A nanobody interface on predicted aconitase subunit 2

A tryptophan projects from a helix of predicted aconitase subunit 2 from Betaproteobacteria, among the aromatic and aliphatic side chains on which the starting nanobody rests. Structures are modelled throughout, and every gain, loss or tie in binding is a computed judgement, not a measurement.

The target, possibly a single domain of the protein: MSKVVNVKRAWGPTVEGEVLVMREGFSPRYDLDRVTGIISRIGHSVEGHSVKNRVLVIPTSKGGVAGGWAFFDLLHKGIAPLALVFGKLNPVMVQGAVLANMPITEGWDENILDLLQTGDRVTIDPANKRILV

The starting nanobody: EVQLVESGGGLVQPGGSLRLSCAASGRVSIIDNVGWFRQAPGQEREFVALIELSSGSTDYSDSAKGRFTISRDNAKNTVYLQMNSLKPEDTGVYFCAAVITSESLAAYWGQGTQVTVSS

Numbering is sequential along each chain, not by an antibody scheme. The tryptophan is the target's Trp69, which, with its Phe72 and Leu99, meets the nanobody framework. The binder's CDR3 extends past the target's helical Gln95 and Val98 toward Trp11 on a strand. Each design is compared with its parent, the best design so far, and all substitutions are in the binder.

By the model's reckoning, Leu105Phe + Ala106Tyr binds about as well as the parent. In CDR3, phenylalanine keeps the leucine's contacts with the target's Trp11 and Val98 and adds Arg9, Leu89, Val94 and Ile104, while position 106 still only grazes Val98. The wider contact brings no evident benefit, and the parent stays.

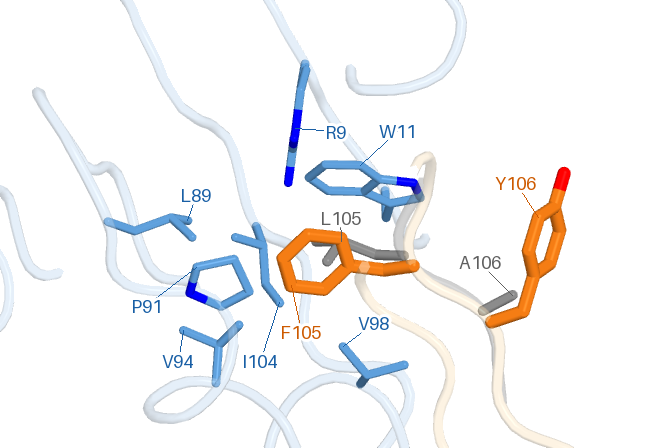
Leu105Phe + Ala106Tyr near the target's Arg9, Trp11 and Val98, with old side chains gray, new ones orange and target residues blue. These views use one predicted model apiece and draw its polar contacts as dashes; the text follows the consensus of the predictions, so the two can differ.

For Glu52Phe + Leu105Trp, the prediction is improved binding. In CDR2, Phe52 keeps the glutamate's contact with the target's Val65 and adds Val92, plausibly a better match for these nonpolar groups. Trp105 leaves the target's Val98 but spreads over Arg9, Ala10, Trp11, Leu89, Val94, Ile104 and Glu106. The binder's Asp59 also gains a hydrogen bond to the target's Trp69. Either substitution could be responsible, and both are carried forward.

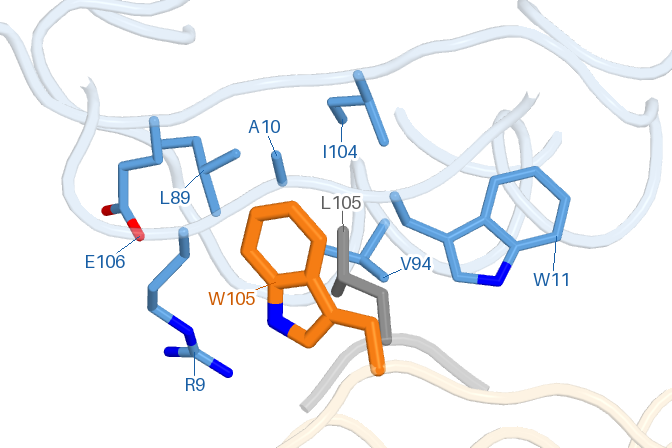
Leu105Trp among the target's Arg9, Trp11, Leu89 and Ile104.

Against the target, Asp59Trp + Val99Leu makes for a far worse predicted binder. In the parent, Asp59 of CDR2 forms a salt bridge with the target's Arg29 and hydrogen bonds to Trp69 and the Ala66 backbone, while Val99 of CDR3 lies against the target's Gln95 and Leu99. The variant cannot be placed reliably. Losing the carboxylate is a likely cause, although the larger leucine may contribute.

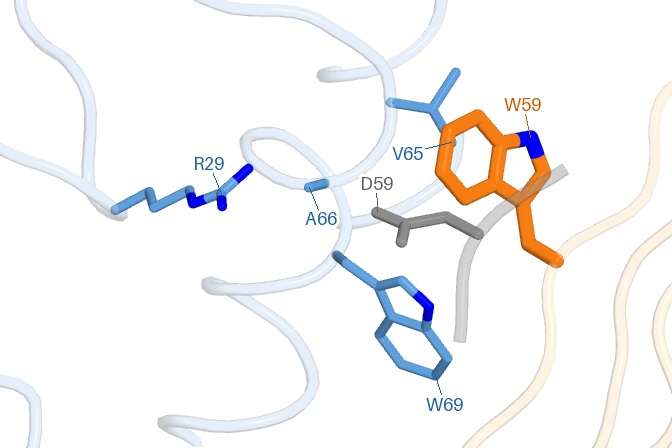
Asp59Trp beside the target's Arg29, Ala66 and Trp69.

The model rates Ser102Trp + Glu103Lys a weaker binder than the parent. In CDR3, the backbone of Ser102 hydrogen bonds to the target's Arg9, whereas the tryptophan finds no lasting contact. Position 103 only brushes Arg9 in either form, though a lysine there may be repelled by it.

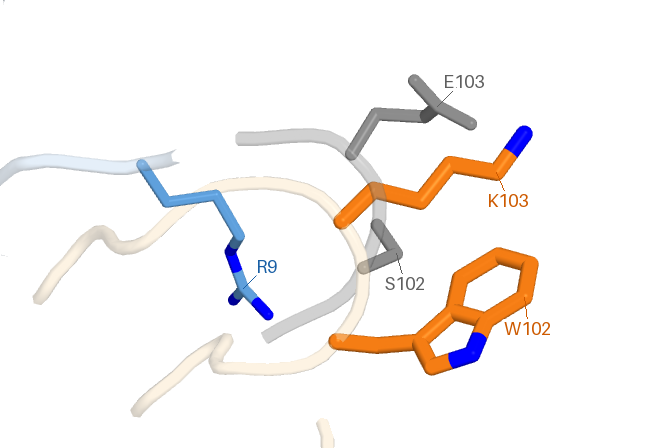
Ser102Trp + Glu103Lys near the target's Arg9.

With Ser102Leu + Glu103Asp, computed binding falls sharply. No dependable complex emerges, although the negative charge near the target's Arg9 is preserved. Both designs at these positions replace the serine with a larger nonpolar residue, which may disturb the loop, but neither isolates that change.

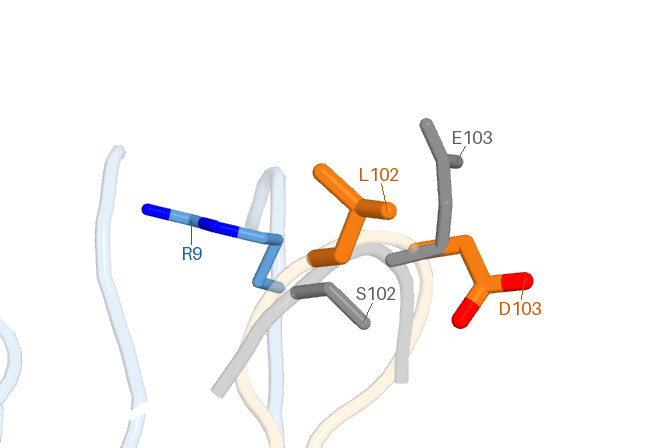
Ser102Leu + Glu103Asp near the target's Arg9.

Val99Arg + Trp105Asp makes for a much poorer binder in the prediction. The valine's packing against the target's Gln95 and Leu99 and the tryptophan's around Trp11 give way to an uncertain pose. Both substitutions put charge on largely nonpolar surface, where shedding water is probably costly.

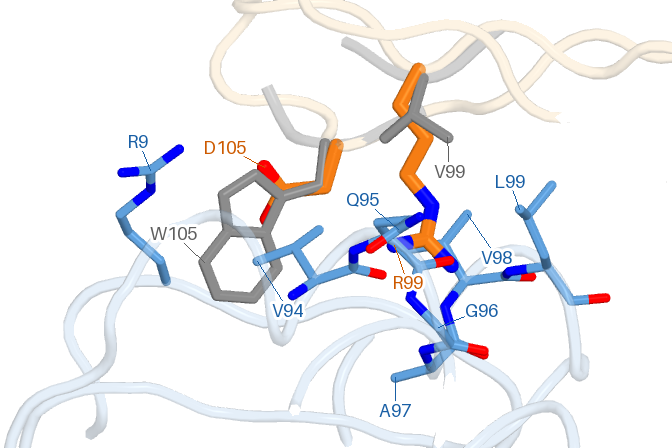
Val99Arg + Trp105Asp, laid onto the parent's pose, with the target's Arg9, Gln95, Val98 and Leu99.

As modelled, Asp59Phe + Ala107Leu is a far weaker binder than the parent. Phenylalanine cannot reproduce the aspartate's bonds to the target's Arg29 and Trp69, and leucine adds bulk where the CDR3 alanine already meets the target's Val98 and Leu99. Either could explain why the model settles on no credible arrangement.

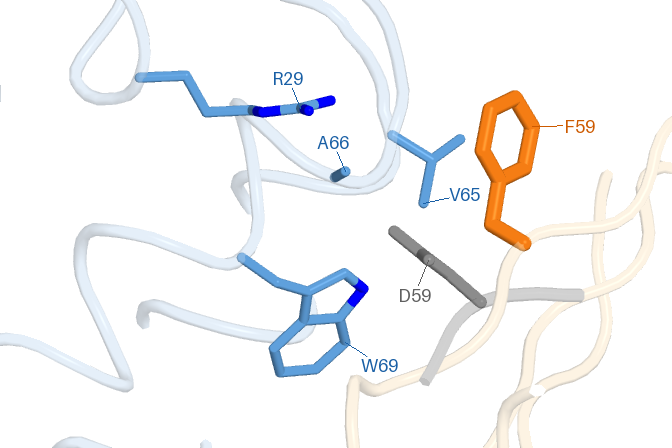
Asp59Phe beside the target's Arg29, Ala66 and Trp69.

The computed verdict on Asn33Ser + Ala107Gly is stronger binding. In CDR1, Ser33 hydrogen bonds to the target's Gln95, which the parent's asparagine merely lies against. Gly107 gives up the alanine's packing and only skims the target's Val98. The new bond, a closer approach of CDR3, or both may account for the gain, and this design becomes the parent.

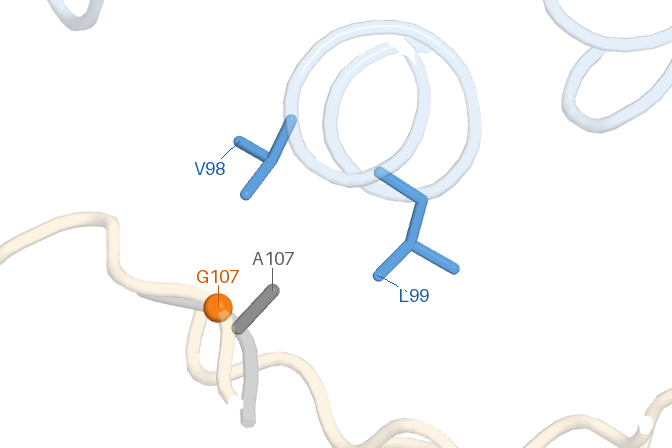
Ala107Gly next to the target's Val98 and Leu99.

Against this site, Leu50His + Gly107Tyr is expected to make a far worse binder. Leu50 of CDR2 rests on the target's Gln95 in the parent, and Gly107 sits just off Val98. With rings at both positions no trustworthy pose is found, perhaps because there is too little room.

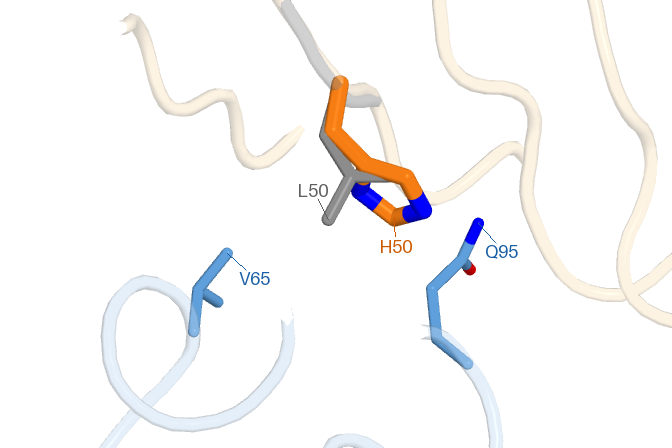
Leu50His, laid onto the parent's pose, near the target's Val65 and Gln95.

By the model's estimate, Ser104Glu + Trp105Ile binds more strongly than the parent. Ser104 has no steady contact, whereas the glutamate just reaches the target's Arg9, a complementary charge. Ile105 covers less than tryptophan, keeping the target's Arg9 and Trp11 and regaining Val98. The binder's Asp32 now hydrogen bonds to the target's Gln95, and its Val99 also meets Val98. Fit may therefore matter more than side-chain area, and the pair is carried forward.

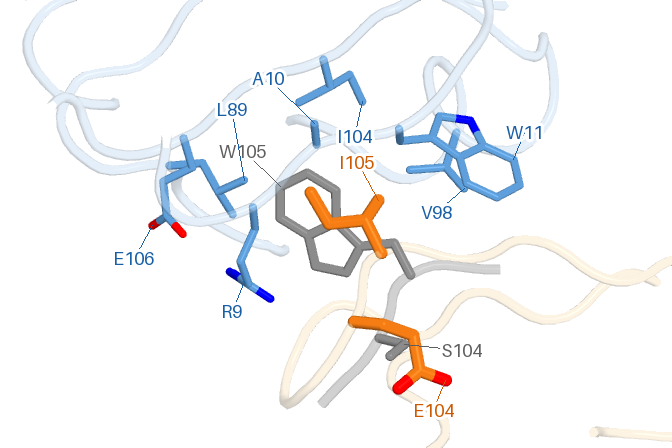
Ser104Glu + Trp105Ile by the target's Arg9, Trp11 and Val98.

For Asp32Asn + Phe52Arg, predicted binding is weakened. Asn32 loses the aspartate's hydrogen bond to the target's Gln95, and Arg52 keeps the phenylalanine's contact with Val92 but not with Gln95. The binder's Asp59 also loses its bond to the target's Trp69. New CDR3 contacts apparently fail to compensate.

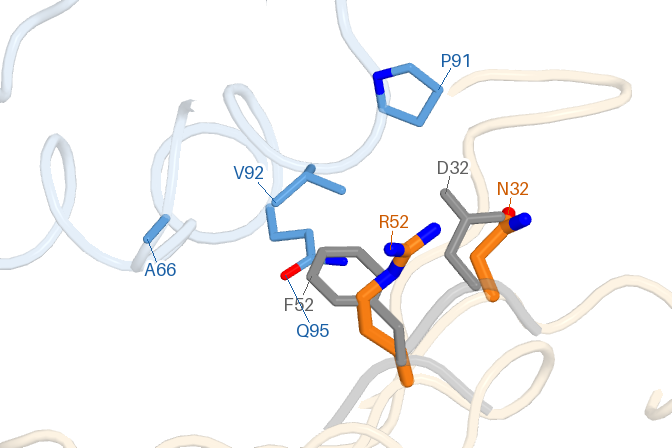
Asp32Asn + Phe52Arg near the target's Pro91, Val92 and Gln95.

Asp59Thr + Gly107Leu makes for a much weaker modelled binder. Threonine touches the target's Val65 and Trp69 but forms neither the Arg29 salt bridge nor the Trp69 hydrogen bond. Leucine packs against the target's Trp11 and Val98, which glycine only grazes, yet the binder's Ala97 and Trp109 lose the target's Leu99 and Phe72, respectively. The added bulk may be prising the surfaces apart.

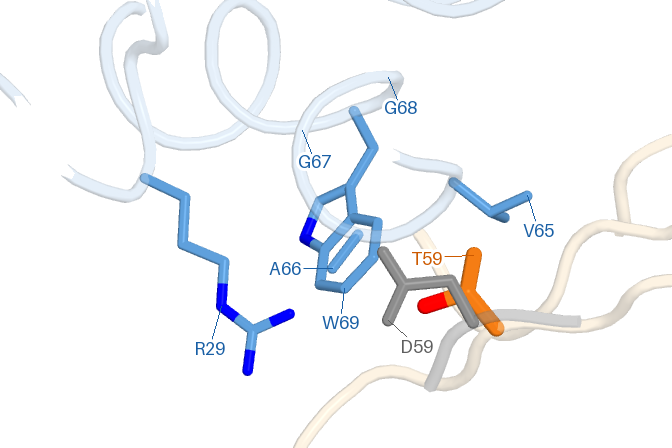
Asp59Thr beside the target's Arg29, Val65 and Trp69.

In the model, Leu50Tyr + Gly107Ser is a weaker binder than the parent. Both outgoing residues now make only glancing contact, whereas Tyr50 packs against the target's Trp69 and Ser107 against its Trp11. These added contacts do not explain the decline.

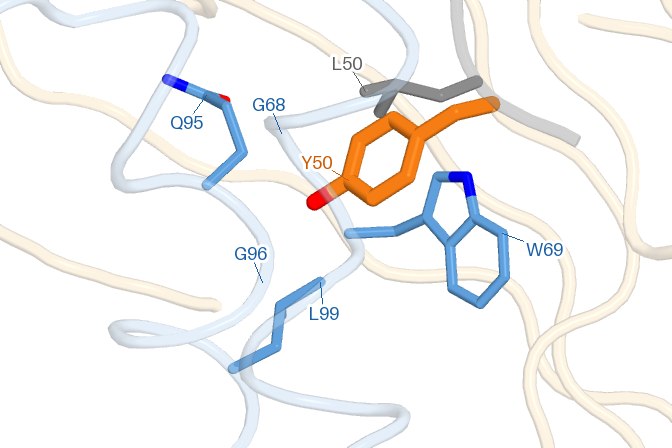
Leu50Tyr among the target's Gly68, Trp69 and Gln95.

With Val99Gln + Ile105Val, the prediction is greatly weakened binding. The parent's Val99 rests on the target's Gln95, Val98 and Leu99, and its Ile105 on Arg9, Trp11 and Val98. The variant has no convincing placement, plausibly because one nonpolar contact turns polar while the other shrinks.

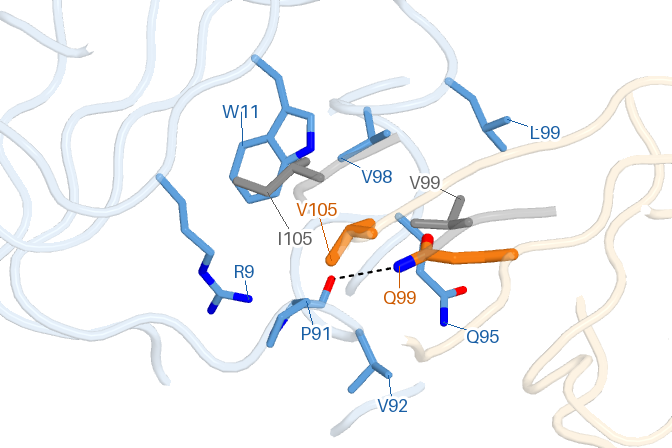
Val99Gln + Ile105Val with the target's Trp11, Gln95, Val98 and Leu99.

Against the target, Leu50Trp + Ile105Val makes for a far poorer predicted binder. Trp50 presses on the target's Trp69, Gln95 and Leu99, well beyond the leucine's light touch, and Val105 keeps Trp11 and Val98 but loses Arg9. The binder's Asp32 and Ser33 both lose their hydrogen bonds to the target's Gln95, suggesting that the large ring crowds them out, although the valine may share the blame.

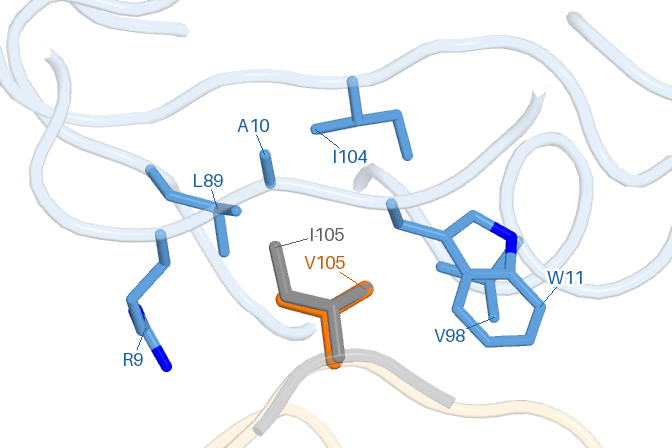
Ile105Val beside the target's Arg9, Trp11 and Val98.

The best design differs from the start by Asn33Ser + Glu52Phe + Ser104Glu + Leu105Ile + Ala107Gly. It is predicted to bind far better than the start, with a confidently modelled interface.

Its sequence: EVQLVESGGGLVQPGGSLRLSCAASGRVSIIDSVGWFRQAPGQEREFVALIFLSSGSTDYSDSAKGRFTISRDNAKNTVYLQMNSLKPEDTGVYFCAAVITSEEIAGYWGQGTQVTVSS

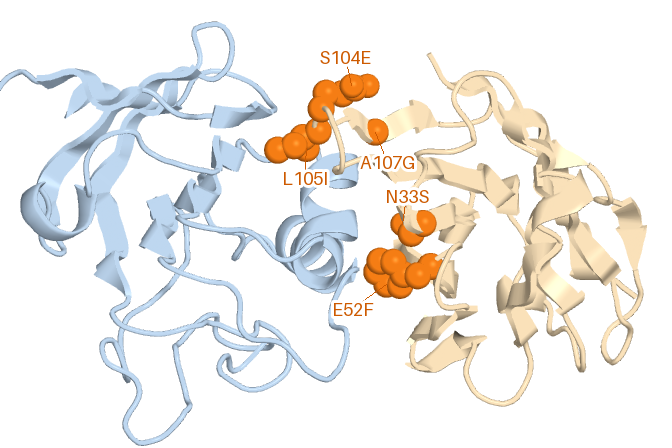
The final complex, with the target pale blue, the binder pale orange and the side chains that differ from the start as orange spheres.

The predictions favor a nonpolar core with precisely placed polar partners, though paired substitutions leave each individual preference an inference. The binder's aromatic Phe37, Phe47 and Trp109 cover the target's Trp69, Phe72 and Leu99, and its Phe52 covers Val92. Compact nonpolar side chains suit binder positions 97 and 99 against the target's Leu99, while position 105 needs a sizeable hydrophobe against Trp11, with isoleucine in the best design. Around this core, the binder's Asp59 pairs with the target's Arg29 and Trp69, its Asp32 and Ser33 hydrogen bond to Gln95, and its CDR3 backbone engages Arg9. The predictions favor glycine at binder position 107 and argue against replacing Asp59, placing rings at 50 or bulk at 102, enlarging or charging 99, and putting valine or aspartate at 105.